Mutations in a nanobody designed against a Lactococcus MmcQ/YjbR family protein

The nanobody covers two helices and adjoining loops of its target, an MmcQ/YjbR family DNA-binding protein from Lactococcus. This surface combines a cluster of glutamates with a hydrophobic patch of leucines and a phenylalanine. All structures and binding effects described here are computed predictions, not experimental measurements.

Target sequence: MEKQELIDFCLSLGPTYVDYPFKKNDGSTDTTVVRHLKNKKIFALISERPKDKKDPLKEEVDLIIALKQKPELSEELRENFKAIEPAWHVNKTHWNDVYINSDMEDESIQKLISQSYELIRPKK

Starting nanobody: EVQLVESGGGLVQAGGSLGLSCSASGLTSDTLGLGWYRQAPGKQREFVARISRNGSTKYADTVKGRFTISRDNAKNTVYLQMNSLKPEDTAVYYCSSIDIGGNTYWGQGTLVTVSS

Co-folded model of the target and the binder:
Amino acid sequence: MEKQELIDFCLSLGPTYVDYPFKKNDGSTDTTVVRHLKNKKIFALISERPKDKKDPLKEEVDLIIALKQKPELSEELRENFKAIEPAWHVNKTHWNDVYINSDMEDESIQKLISQSYELIRPKK
Amino acid sequence: EVQLVESGGGLVQAGGSLGLSCSASGLTSDTLGLGWYRQAPGKQREFVARISRNGSTKYADTVKGRFTISRDNAKNTVYLQMNSLKPEDTAVYYCSSIDIGGNTYWGQGTLVTVSS
Repeated sequence: MEKQELIDFCLSLGPTYVDYPFKKNDGSTDTTVVRHLKNKKIFALISERPKDKKDPLKEEVDLIIALKQKPELSEELRENFKAIEPAWHVNKTHWNDVYINSDMEDESIQKLISQSYELIRPKK
Repeated sequence: EVQLVESGGGLVQAGGSLGLSCSASGLTSDTLGLGWYRQAPGKQREFVARISRNGSTKYADTVKGRFTISRDNAKNTVYLQMNSLKPEDTAVYYCSSIDIGGNTYWGQGTLVTVSS
């Protein structure tokens, strides 16, 4: 799954929009967030991470989506998939980084995205 | 769909050993791992052990060193070997599975009674 396909799937879940709230020191951004329209809360953060930090010319990146998980599921996902790590950039309990194109199938990743969307959905 | 059937429960004297097994059917690629919980009379169900798809294990502190979880992927069966049993281990033992959607599945349970 490519980055734009991932963004398009997130936007398909309902009233949502993309935002770029995180700037690097040069004013650029490498993180796309997807928010619920009503409450403006982030349910997905999409970024690229260098595969090899020692290579200063790094041409290869990993595509990553950070998602919220149910507490009982969060640790078990990390135990079962190499694609799943504790989220680096999110200071919230039960967020994981999901590596795209690792050992988790695209359909399973889409289920995790849908869960994050629903967990953060505005209450009526 | 997912069905979990426990066996091997029974009466055992303190200090003894007992092996439980859980036959699983209907597992999918969304299944994360298999595990064991237990519920003593009047208490909440508590975690005992789990084993991931890749064989990694986790145990409750109260059973570490005494209980061993394992699996036979060819038979879709998970085992719990319980050694050095104590009266406090008396409970109904449940096989469990959770899937990537967060759905949890339970067996009917098997009673283990540890007498003094």

Numbering is sequential along each chain, not by an antibody scheme. Initially, CDR2 faces target E75, E76 and E79 through F81, while CDR1 and CDR3 each span both helices, from around target L77 to S108.

The first mutant carries S56E in CDR2, where the serine makes no stable contact with the target. Predicted affinity rises, and this mutant becomes the parent, the design on which further mutations are made. The glutamate only grazes target E79, so the contacts do not explain the gain.

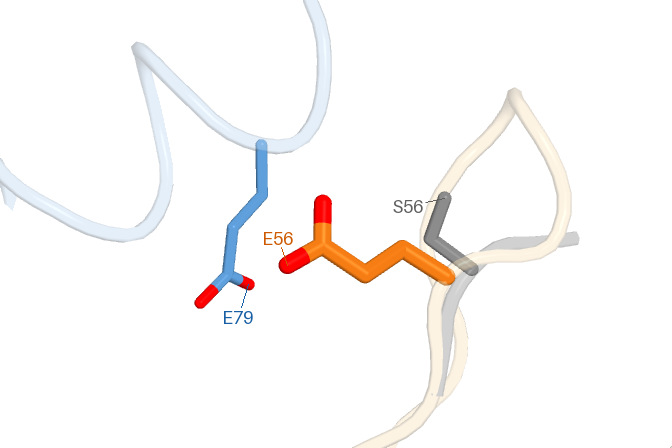
S56E near target E79, with the old side chain gray, the new one orange and the target blue. Throughout, dashed lines are the polar contacts of just the one model drawn; the text follows the consensus of the predictions, so the two can differ.

I98K replaces a CDR3 isoleucine that rests against target L73. The mutant is a better predicted binder, and the mutation is kept. Lysine still touches L73 and adds a salt bridge to target E76, probably suiting this spot because it combines a nonpolar stem with a positive tip.

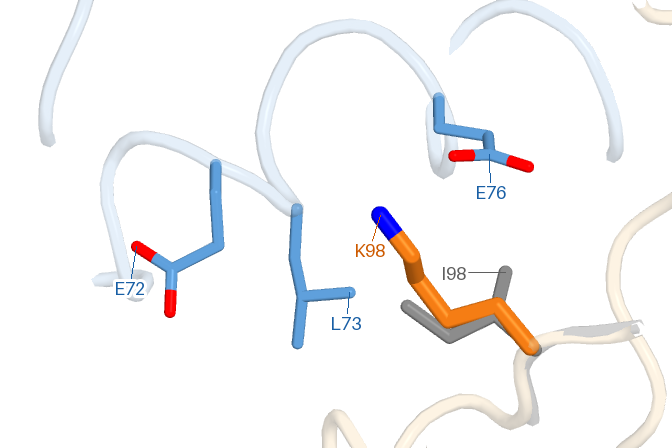
I98K with target E72, L73 and E76.

I100V shortens a CDR3 residue that contacts target L77, F81, S108, K111 and L112 and hydrogen-bonds through its backbone to Q115. Predicted affinity is essentially unchanged, so the parent stays. Valine retains all but K111 and L112, while binder K98 leaves target L73 and binder G101 loses a backbone bond to target K70. The remaining contacts apparently suffice.

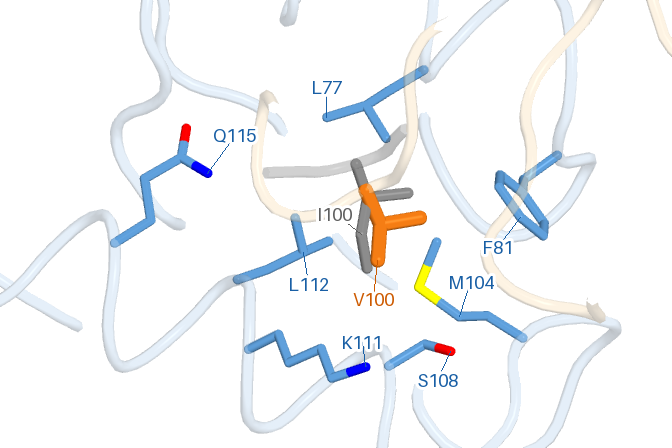
I100V among target L77, F81, S108, K111, L112 and Q115.

R50N and R53T remove two CDR2 arginines. R50 lies against target E76 and forms a salt bridge with E79, while R53 covers target N80 and F81. This mutant ranks far worse. N50 has no lasting contact and binder S52 loses its packing against E79, although T53 adds hydrogen bonds to N80. Lost charge pairing is a likely cause, but neither mutation is tested alone.

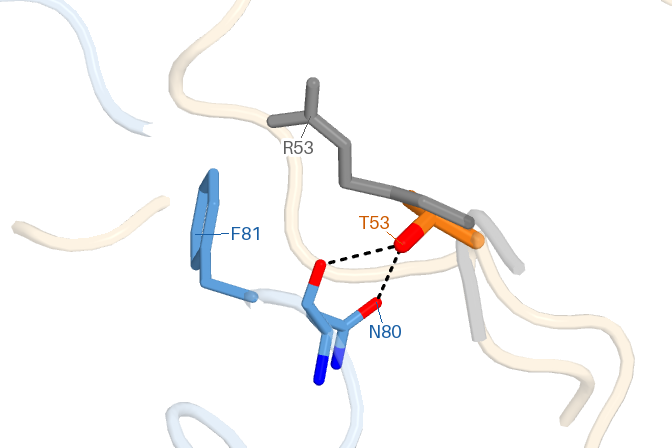
R53T with target N80 and F81.

The next mutant combines N54P and G102R, at positions that lightly touch target E79 through F81 and L73, respectively. Predicted affinity falls. Proline meets target N80, and arginine lies against L73 and K70, whose positive charge may repel it. Binder L32, K98 and G101 also lose contacts, and either mutation could be responsible for the decline.

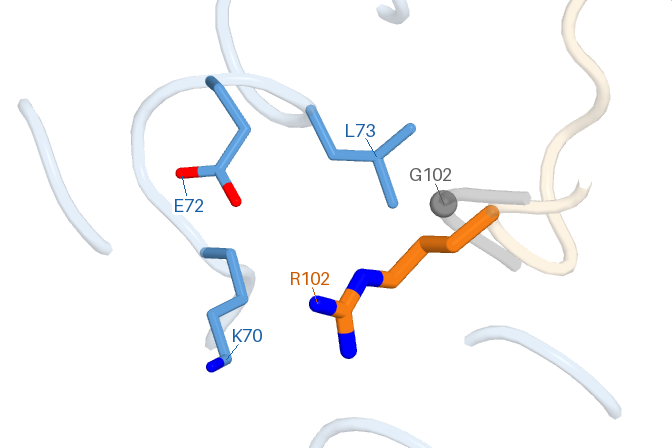
G102R with target K70, E72 and L73.

K98R exchanges the lysine that touches target L73 and pairs with E76. It ranks about level with the parent and is not kept. Arginine preserves both interactions and adds a hydrogen bond to the target E72 backbone, suggesting that the shared positive charge is what matters.

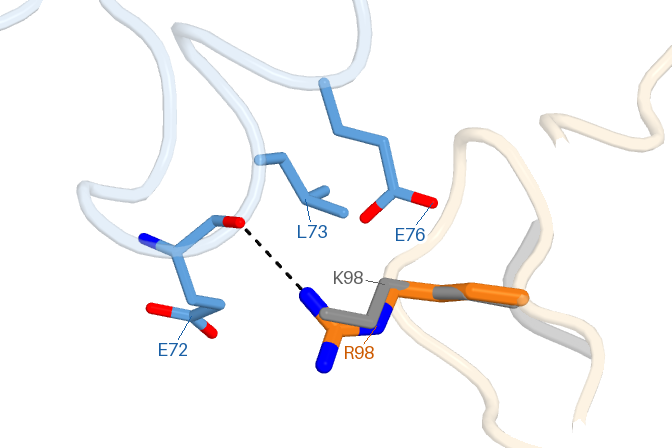
K98R with target E72, L73 and E76.

In CDR1, D30L replaces an aspartate that hydrogen-bonds to target S108 and forms a salt bridge with K111. The result is a poorer predicted binder. Leucine touches both residues, but nonpolar contact seems not to compensate for the lost polar bonds.

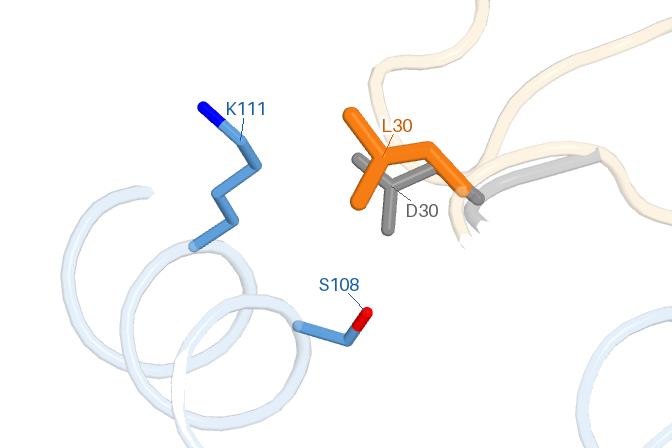
D30L with target S108 and K111.

L32M and N54R are made together. The leucine sits against target E76, L77, N80 and F81, while the asparagine only brushes E79 through F81. Predicted affinity increases, and both mutations enter the parent. Methionine keeps the leucine's contacts except F81, and arginine extends across target N80, F81 and K82. Wider coverage by arginine or the flexibility of methionine could account for the gain.

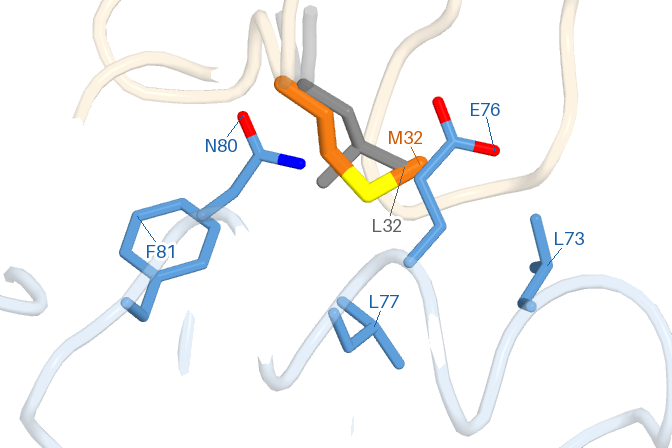
L32M with target L73, E76, L77, N80 and F81.

R54Q and G101S alter that arginine, lying over target N80 through K82, and a glycine that skims target K70, L73 and Q115. Predicted affinity holds steady, and the parent is retained. Glutamine touches N80 and hydrogen-bonds to the target E79 backbone, serine bonds to Q115, and binder R53 gains a bond to the N80 backbone. These bonds may offset the lost packing.

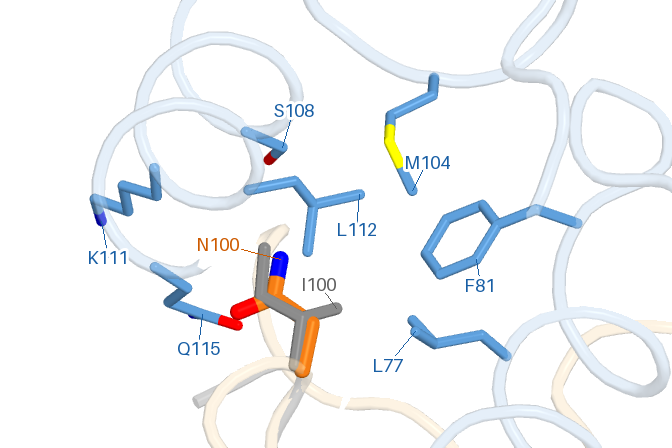
R54Q with target R78 through K82.

R53L replaces the arginine that covers target N80 and F81 and bonds to N80 through its backbone. The ranking hardly moves, and R53 stays. Leucine reproduces these contacts, so a charge appears unnecessary here. This points toward R50N in the earlier double mutant, without clearing R53T, which gave up F81.

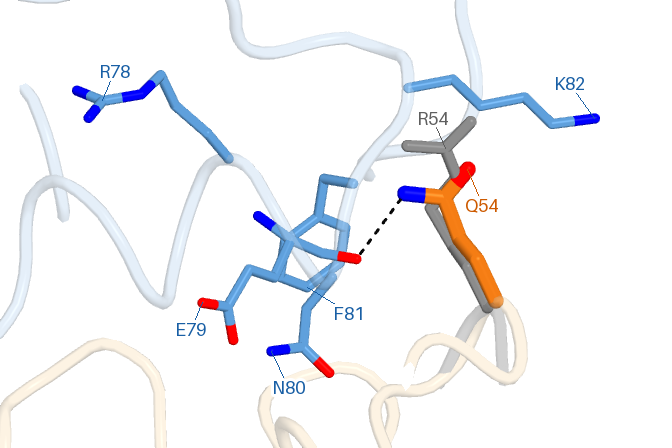
Q54 of the preceding R54Q mutation with target E79, N80 and F81.



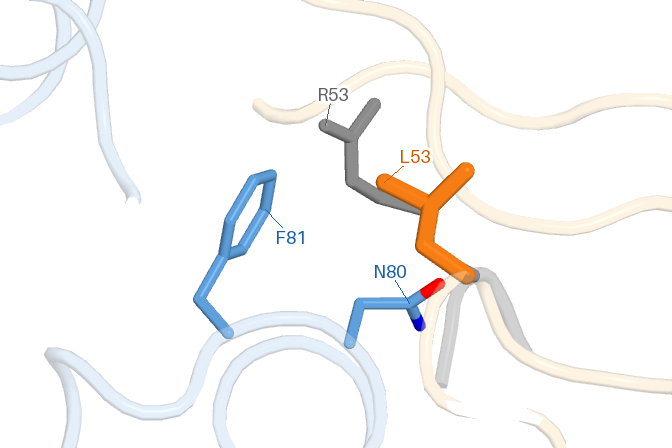
R53L with target N80 and F81.

S52F enlarges a serine that lies against target E79 and N80 and hydrogen-bonds to the E79 backbone. Predicted affinity decreases. Phenylalanine touches both residues but lacks that bond, and the salt bridges from binder R50 to target E79 and binder K58 to target E75 disappear. The ring probably crowds its neighbors away from the glutamates.

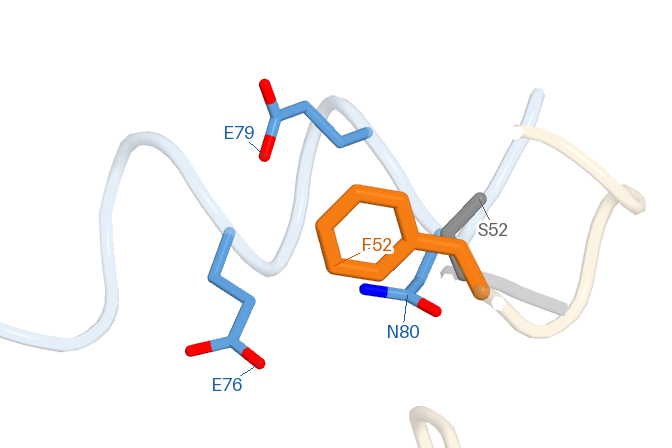
S52F with target E76, E79 and N80.

M32E and G101R change the methionine resting on target E76, L77 and N80 and the glycine near target K70, L73 and Q115. The mutant is a much poorer predicted binder. Glutamate packs only against N80 and sits close to E76, while arginine touches Q115 and approaches target K111. Like-charge repulsion is plausible at both sites.

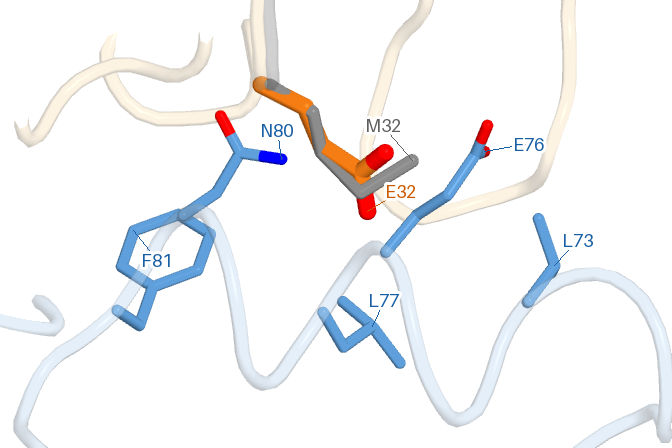
M32E with target L73, E76, L77, N80 and F81.

M32Y alone replaces the same methionine on target E76, L77 and N80. Predicted affinity falls sharply. Tyrosine retains these partners and adds F81, so the contacts do not explain the loss. Its rigid ring and hydroxyl may fit poorly in a space that accepts leucine and methionine.

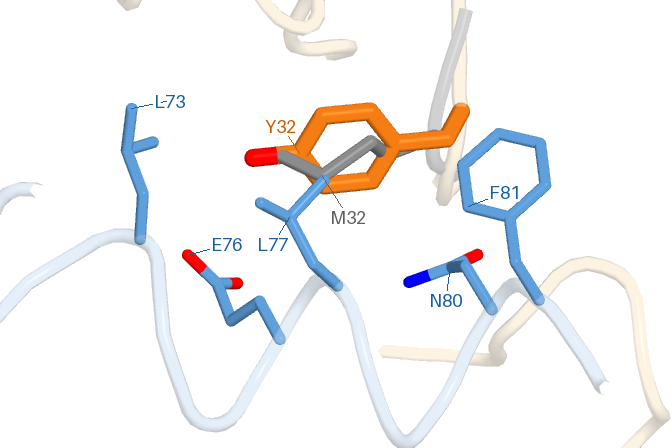
M32Y with target L73, E76, L77, N80 and F81.

K58E is paired with I100W. The lysine forms salt bridges with target E75 and E79, and the isoleucine occupies the patch around target L77, F81 and L112. The pair ranks far worse. E58 loses both bridges, while tryptophan spreads over the patch and reaches target L73, and binder D30, R50 and S52 lose some packing. Charge reversal, excess bulk or both may be at fault.

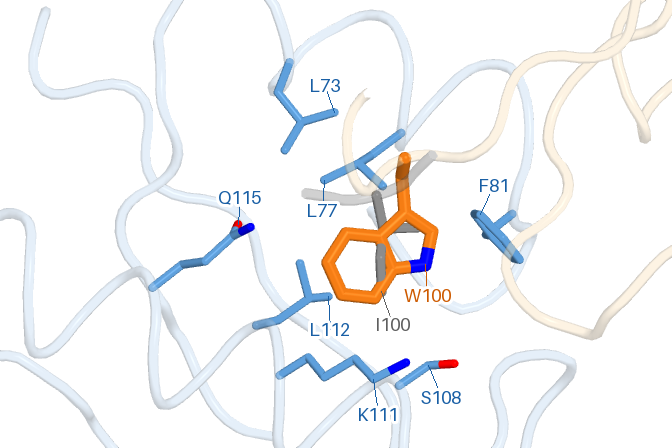
I100W among target L73, L77, F81, K111 and L112.

M32L and K98I restore two starting residues, replacing the methionine on target E76, L77 and N80 and the lysine paired with E76. Predicted affinity decreases. Leucine regains target F81 and isoleucine touches target L73, but the salt bridge is gone, and binder I100 loses target F81 and L112. Given the earlier I98K result, the missing charge likely contributes, while the role of position 32 remains unresolved.

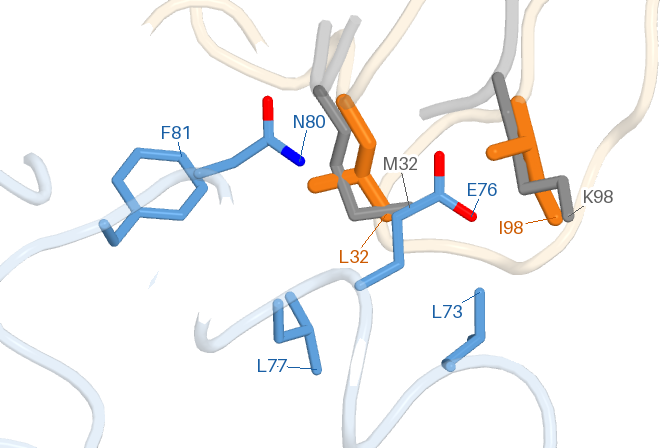
M32L and K98I with target L73, E76, L77, N80 and F81.

G101Y adds a side chain where glycine makes only glancing contact with target K70, L73 and Q115. This mutant ranks worse. Tyrosine leans on target K111, while binder I100 loses K111 and its backbone bond to Q115, suggesting that the ring shifts the loop.

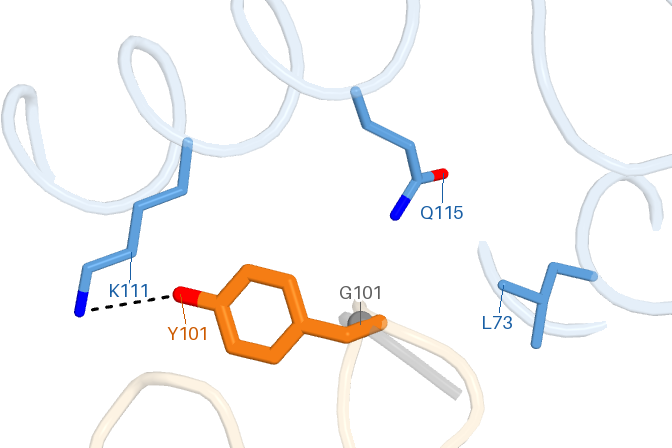
G101Y with target L73, K111 and Q115.

The best design carries L32M, N54R, S56E and I98K. It ranks far better than the starting nanobody, and its interface is predicted with confidence.

Final nanobody: EVQLVESGGGLVQAGGSLGLSCSASGLTSDTMGLGWYRQAPGKQREFVARISRRGETKYADTVKGRFTISRDNAKNTVYLQMNSLKPEDTAVYYCSSKDIGGNTYWGQGTLVTVSS

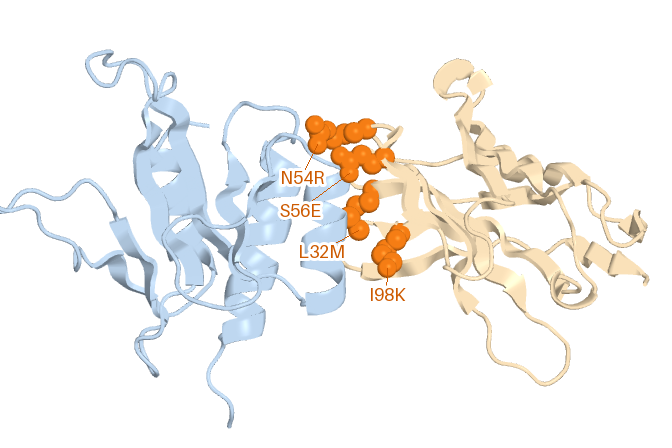
The final complex, with the target pale blue, the binder pale orange and side chains that differ from the start as orange spheres.

The predictions favor positive side chains facing target E75, E76 and E79, supplied by binder R50, K58 and either lysine or arginine at 98. They also favor aspartate at binder position 30, opposite target S108 and K111. The hydrophobic surface around target L77 and F81 is best matched by moderate aliphatic side chains, namely methionine or leucine at 32 and isoleucine or valine at 100. Binder position 52 suits a small hydrogen-bonding serine. Near target N80 there is more latitude, with arginine or leucine at 53, and arginine at 54 or glutamine when accompanied by S101.

The predictions disfavor aromatic rings at binder positions 32, 52 and 101, and asparagine at 100. With less certainty, because the evidence comes from double mutants, they also argue against tryptophan at 100 and against placing like charges beside the target's glutamates or its K70 and K111.